The target was a RelE/StbE family mRNA interferase toxin from a type II toxin-antitoxin system of the Parcubacteria group.

Target sequence: MKVFFHKHFRKRFAKLPSKIKDKFDIQLELFYKNLHDERLNNHELHGKYINHRSINVTGDIRAVYRKTDTVMGSVLFVDIGTHPELYS

Starting nanobody, numbered sequentially along the chain: EVQLVESGGGLVQPGGSLRLSCAASGFNFELYAYSWVRQAPGKGLEWIGRIGLAGYTKYNPSLKSLVTISRDNSKNTLYLQMNSLRAEDTATYYCARDDAATGAMDYWGQGTTVTVSS

The two are predicted to dock like this:
Amino acid sequence: MKVFFHKHFRKRFAKLPSKIKDKFDIQLELFYKNLHDERLNNHELHGKYINHRSINVTGDIRAVYRKTDTVMGSVLFVDIGTHPELYS
Amino acid sequence: EVQLVESGGGLVQPGGSLRLSCAASGFNFELYAYSWVRQAPGKGLEWIGRIGLAGYTKYNPSLKSLVTISRDNSKNTLYLQMNSLRAEDTATYYCARDDAATGAMDYWGQGTTVTVSS
Repeated sequence: MKVFFHKHFRKRFAKLPSKIKDKFDIQLELFYKNLHDERLNNHELHGKYINHRSINVTGDIRAVYRKTDTVMGSVLFVDIGTHPELYS
Repeated sequence: EVQLVESGGGLVQPGGSLRLSCAASGFNFELYAYSWVRQAPGKGLEWIGRIGLAGYTKYNPSLKSLVTISRDNSKNTLYLQMNSLRAEDTATYYCARDDAATGAMDYWGQGTTVTVSS
């Protein structure tokens, strides 16, 4: 499985506190090992993010991604932030 | 076999710049964080900085203005850009693989030597 990061994700991620960036590294490692790991809270999104999914980074911070292939393919992380930041 | 191989060291004049490379093989490069560490002759190890899985960087505050760490997952390569080099930057420079969950540096390269001299 390959993971890619959209420019928008990278821009927002760069502005986050270092502790949140550290936590994302941990969550991304879990994601690589088993994207169904319960600690990820990996679930489908609707509305604005139709055909996207989110994983938890912290209790308040989410990372949004989509699959780029229908079978064990690559994923693209498109956004990261709090719920208000993602849906504004 | 896990391997990290530094290159790009050499003799450089004060005020000069140098880019070091760390080529990785034998494992999935993108699954890890990486650190650069240096050791001046007769001195202990000095941590330079770290780059995470998503490309975020943290630096030793005393070196932050002089160095930039980057990674290219498509080339399995880690980079250290150094600018405004001084005699005190003379050292052997090592790259190391970090486990993201534990932060442990489990594999190290052999090092590449940078000499800053007029």

All structures and binding changes described here were computed predictions, not laboratory measurements.

The first trial, N28T, made no real difference to the calculation. Neither asparagine nor threonine at this CDR1 position held a consistent contact with the target, so there was probably little to gain or lose. The starting design remained the running best.

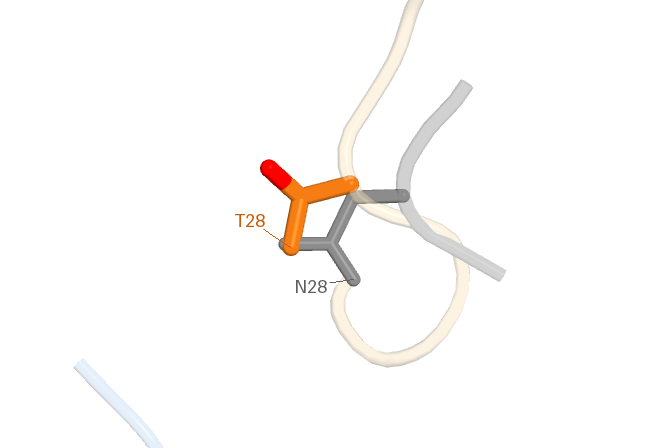
N28T, with the old side chain in gray and the new one in orange; target residues, blue in other close-ups, are too distant to be drawn. Dashes in these pictures mark polar contacts in a single prediction; the text goes by what most predictions agree on, which may be fewer bonds.

G52Y, in CDR2, was disfavored by the calculation. Gly52 had only grazed the target's Asp25, and with tyrosine there the nanobody could not be placed reliably. Glycine has no side chain to accommodate, so a likely reading is that the ring needed more room than this spot offered.

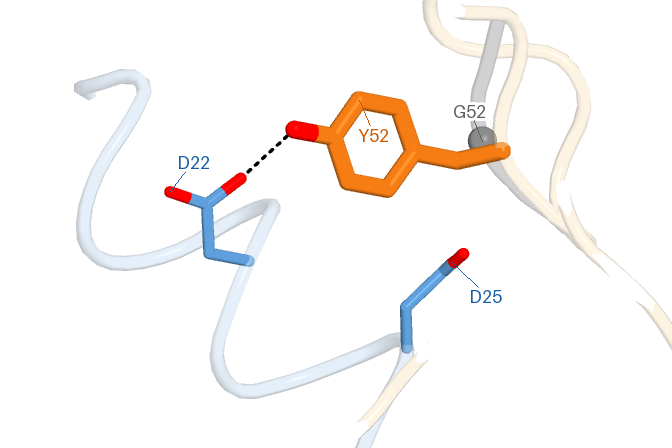
G52Y beside target residues Asp22 and Asp25.

The calculation was indifferent to E30M. Glu30, in CDR1, had formed a salt bridge with Lys2 on a target strand and rested against the target's Tyr32. Methionine gave up the charge pairing but lay against both residues. Either that packing compensated or the salt bridge contributed little. Glu30 stayed.

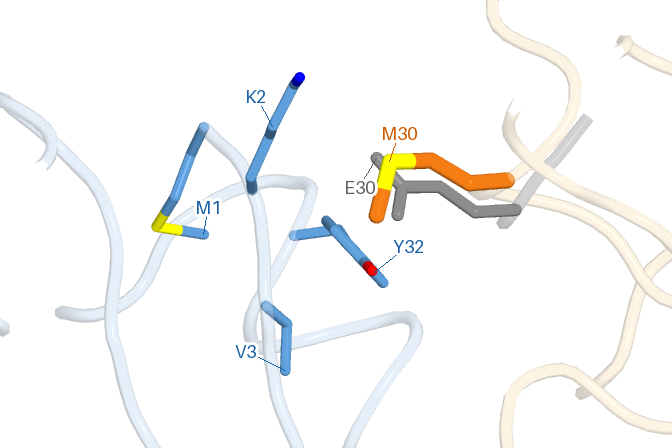
E30M with target residues Met1, Lys2, Val3 and Tyr32.

L53K was disfavored. Leu53, in CDR2, had sat against Asp25 and Leu28 on a target helix, with its backbone hydrogen-bonded to Asp25. The lysine variant gave no dependable binding geometry. Although a nearby aspartate might seem a good partner for lysine, the cost of tucking a charge beside Leu28 plausibly outweighed any attraction.

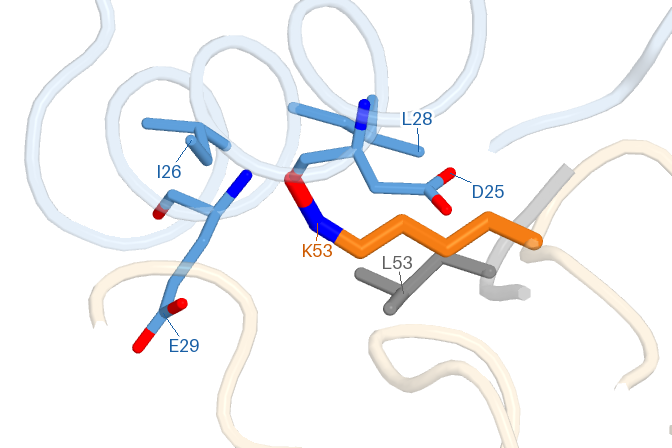
L53K with target residues Asp25, Ile26, Leu28 and Glu29.

Next came Y56R, which the calculation also disfavored. The CDR2 tyrosine had lain across the target's Phe13, Lys21, Asp22 and Asp25, and hydrogen-bonded to Asp22. With arginine, the modelled complex became uncertain. A flat ring suits both a phenylalanine and the hydrocarbon stem of a lysine, whereas arginine may have packed less well and been repelled by Lys21.

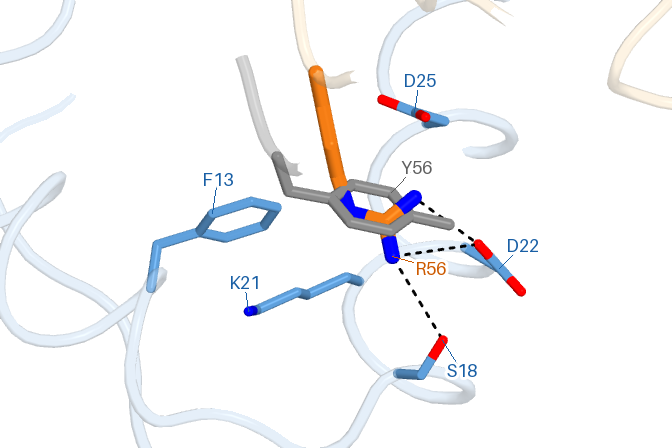
Y56R among target residues Phe13, Ser18, Lys21, Asp22 and Asp25.

A100N, in CDR3, came out about level with the running best and was not kept. Alanine had nestled against the target's Asp25 and Glu29, while asparagine hydrogen-bonded to the Asp25 backbone instead. Elsewhere in the nanobody, Ala54 gained a backbone hydrogen bond to Asp25 and Ala101 lost its own to Glu29. The gains and losses apparently cancelled.

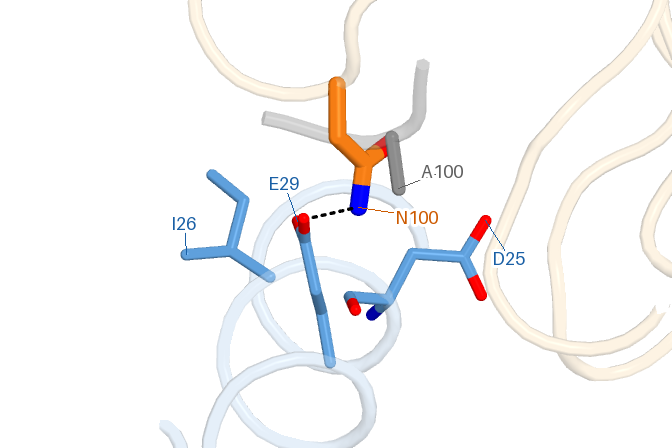
A100N with target residues Asp25, Ile26 and Glu29.

D98T was favored by the calculation and became the running best. Neither residue at this CDR3 position made a lasting contact with the target, so direct interactions did not explain the result. Other nanobody contacts shifted, though. Ala54 gained a backbone hydrogen bond to Asp25, Ala101 traded its backbone hydrogen bond to Glu29 for packing against Ile26, and Arg50 lost its salt bridge with Asp25. Threonine may have let the loop settle differently, or shedding a negative charge may have eased the approach to an acidic helix.

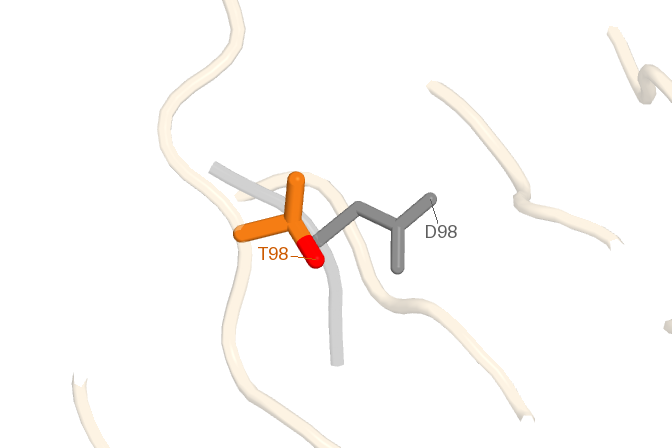
D98T, with no target residue near enough to be drawn.

On the new Thr98 background, L53V was strongly disfavored. Leu53 now reached the target's Leu28, Glu29 and Tyr32 while keeping its backbone hydrogen bond to Asp25. The valine variant yielded no trustworthy arrangement. Valine is also hydrophobic, but it is shorter and branches next to the backbone, which suggests that reach and shape mattered here too.

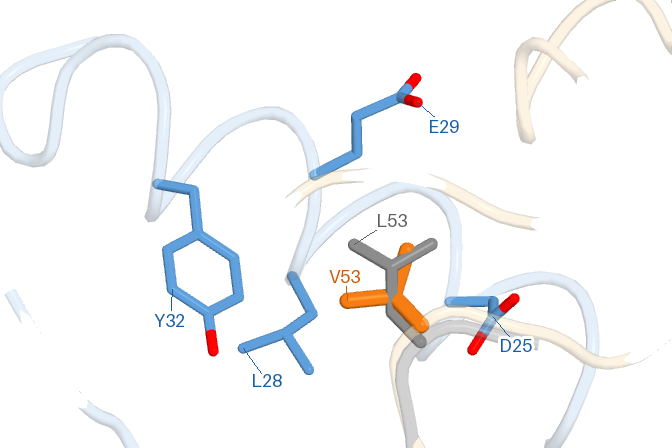
L53V with target residues Asp25, Leu28, Glu29 and Tyr32.

The calculation disfavored A54K by a wide margin. This CDR2 alanine had fitted against the target's Phe5, Phe13 and Phe24, with its backbone hydrogen-bonded to Asp25. No reliable placement emerged for the variant. A cluster of phenylalanines makes a good home for a methyl group, and it probably offered lysine neither enough space nor a partner for its charge.

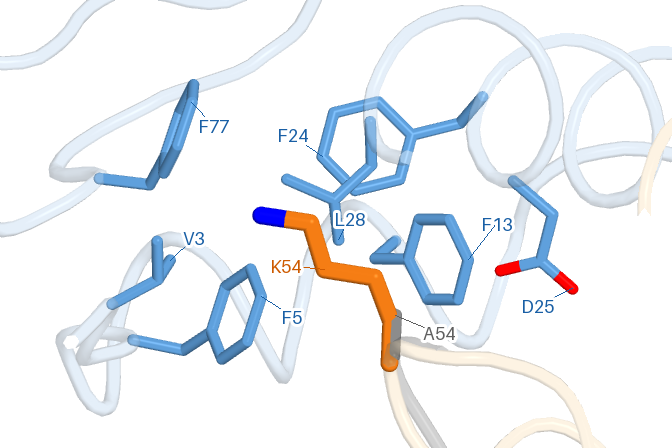
A54K laid onto the earlier design's pose, with target residues including Phe5, Phe13, Phe24, Asp25 and Leu28.

A100D was heavily disfavored as well. Ala100 had touched the target's Asp25 and Glu29 and made a backbone hydrogen bond to Glu29. With aspartate, the nanobody's position became doubtful. Repulsion from those acidic neighbors is the natural inference, especially as the similarly sized but neutral asparagine had been tolerated, albeit before D98T was in place.

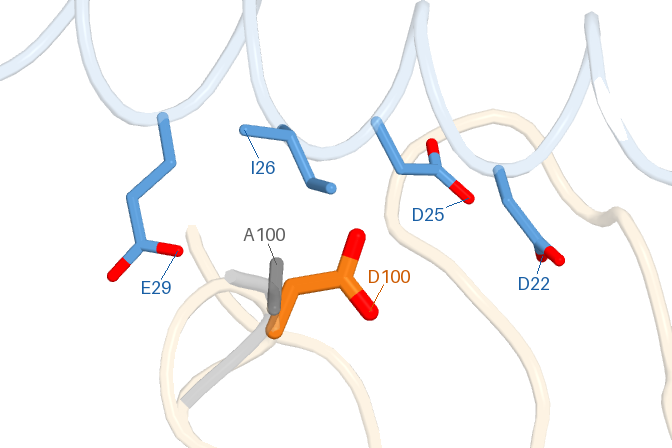
A100D with target residues Asp22, Asp25, Ile26 and Glu29.

A101Q left the prediction essentially unchanged. Alanine and glutamine both leaned on the target's Ile26, so this CDR3 position seemed to have room for a longer polar side chain without rewarding it. Ala101 was retained.

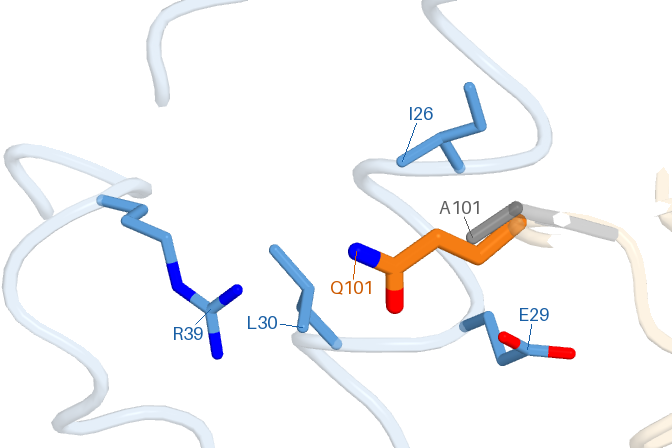
A101Q with target residues Ile26, Glu29, Leu30 and Arg39.

The calculation favored D99L, and the running best became D98T+D99L. Asp99, in CDR3, had held its negative charge close to the target's Glu29, whereas leucine only brushed that residue. The nanobody's Tyr56 also exchanged contact with Ser18 for packing against Asp22 and Asp25 and a hydrogen bond to Asp22, while Ala101 lost touch with Ile26. Since leucine itself made so little contact, relief of charge repulsion is a likelier explanation than new hydrophobic packing.

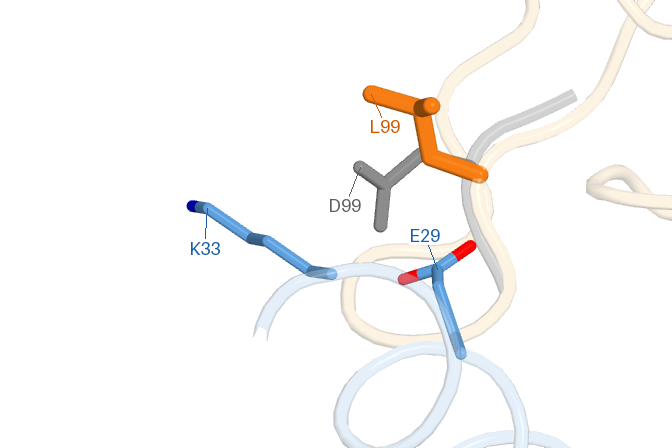
D99L with target residues Glu29 and Lys33.

Y56E was sharply disfavored. Tyrosine had covered the target's Phe13, Lys21, Asp22 and Asp25, hydrogen-bonding to both the backbone and side chain of Asp22. Glutamate kept contact only with Lys21, forming a salt bridge there, and the nanobody's Ala100 lost its packing against Ile26. The new charge pair apparently could not make up for losing the ring and bringing an acid near the target's aspartates. Both a positive and a negative replacement had now fared worse than tyrosine.

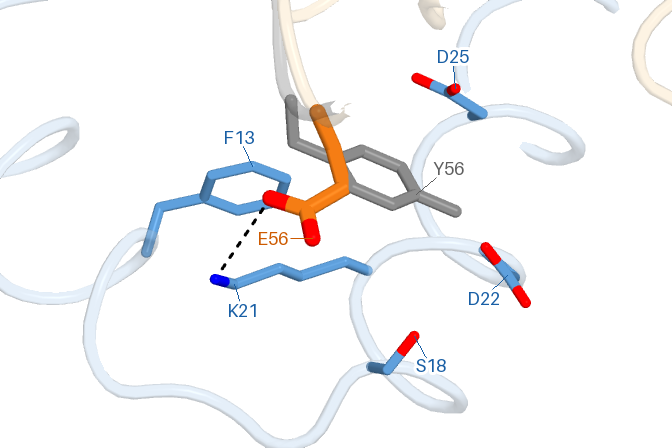
Y56E among target residues Phe13, Ser18, Lys21, Asp22 and Asp25.

L31Y, in CDR1, was favored by the calculation and joined D98T+D99L in the running best. Leucine had rested on the target's Tyr32, and tyrosine did the same, so the contacts alone did not account for the gain. A broader aromatic face may simply have matched the target's ring better.

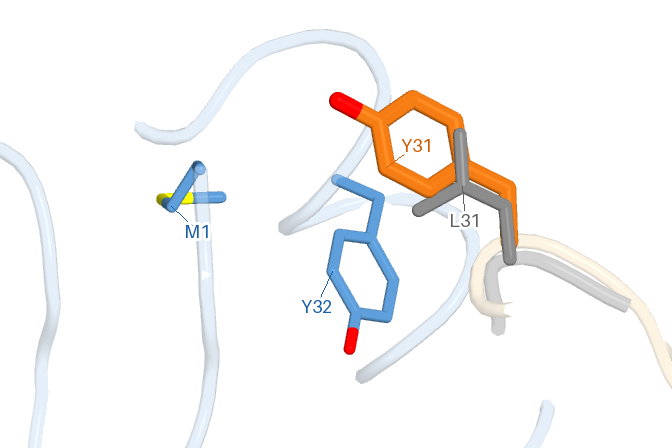
L31Y with target residues Met1 and Tyr32.

Against that design, the calculation strongly disfavored L53T. Leucine had spanned the target's Asp25, Leu28, Glu29 and Tyr32. Threonine preserved the backbone hydrogen bond to Asp25 and added hydrogen bonds to that residue's backbone and side chain, but its packing shrank to Leu28 alone. The nanobody's Ala101 also lost a backbone hydrogen bond to Glu29. As with valine, a short, branched side chain seemed unable to fill leucine's place, and the extra polar contacts did not rescue it.

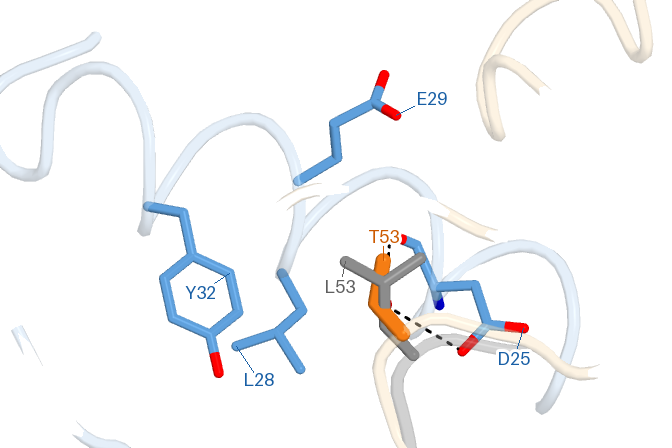
L53T with target residues Asp25, Leu28, Glu29 and Tyr32.

Y56F was neither favored nor disfavored, so tyrosine stayed. In the model of this running best, Tyr56 lay against just the target's Phe13 and Lys21. Phenylalanine kept those contacts and also touched Ser18. Taken with the arginine and glutamate swaps, this suggested that the ring did the work and the hydroxyl was dispensable.

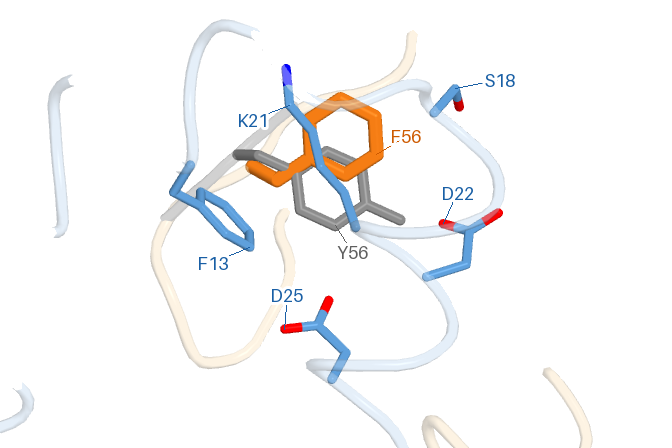
Y56F among target residues Phe13, Ser18, Lys21, Asp22 and Asp25.

The best design overall was L31Y+D98T+D99L. The calculation favored it over the start by a large margin, and its interface was predicted with confidence.

Final sequence: EVQLVESGGGLVQPGGSLRLSCAASGFNFEYYAYSWVRQAPGKGLEWIGRIGLAGYTKYNPSLKSLVTISRDNSKNTLYLQMNSLRAEDTATYYCARTLAATGAMDYWGQGTTVTVSS

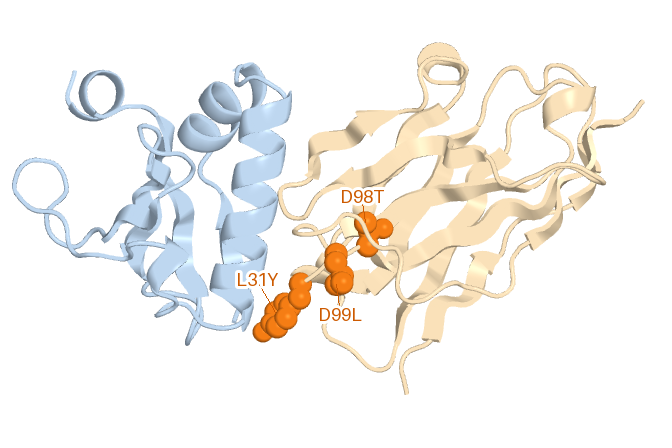
The whole final complex, with the target in pale blue, the nanobody in pale orange and the side chains changed by L31Y+D98T+D99L as orange spheres.

For this target, the predictions favored a closely fitted, nonpolar CDR2 surface at the center of the interface. Position 53 did best with leucine, which stretched along the target helix from Asp25 to Tyr32. Position 54 suited a small alanine against the target's Phe5, Phe13 and Phe24, and the backbones of both nanobody residues hydrogen-bonded to Asp25. Position 56 called for an aromatic ring, either tyrosine or phenylalanine, against the target's Phe13 and Lys21.

Around that center, the predictions favored tyrosine over leucine at position 31, facing the target's Tyr32, and uncharged residues at CDR3 positions 98 to 100. Positions 100 and 101 accepted either alanine or a neutral amide. The nanobody's Glu30 and Lys58 formed salt bridges with the target's Lys2 and Asp22, respectively, although Glu30 was replaceable by methionine and Lys58 was never varied.

The things to avoid, by these calculations, were acidic CDR3 side chains near the target's Asp25 and Glu29, charged residues at positions 53, 54 and 56, a bulky ring in place of Gly52, and shorter branched substitutes for Leu53. Where a swap traded away CDR2 packing for a salt bridge or extra hydrogen bonds, predicted binding fell sharply.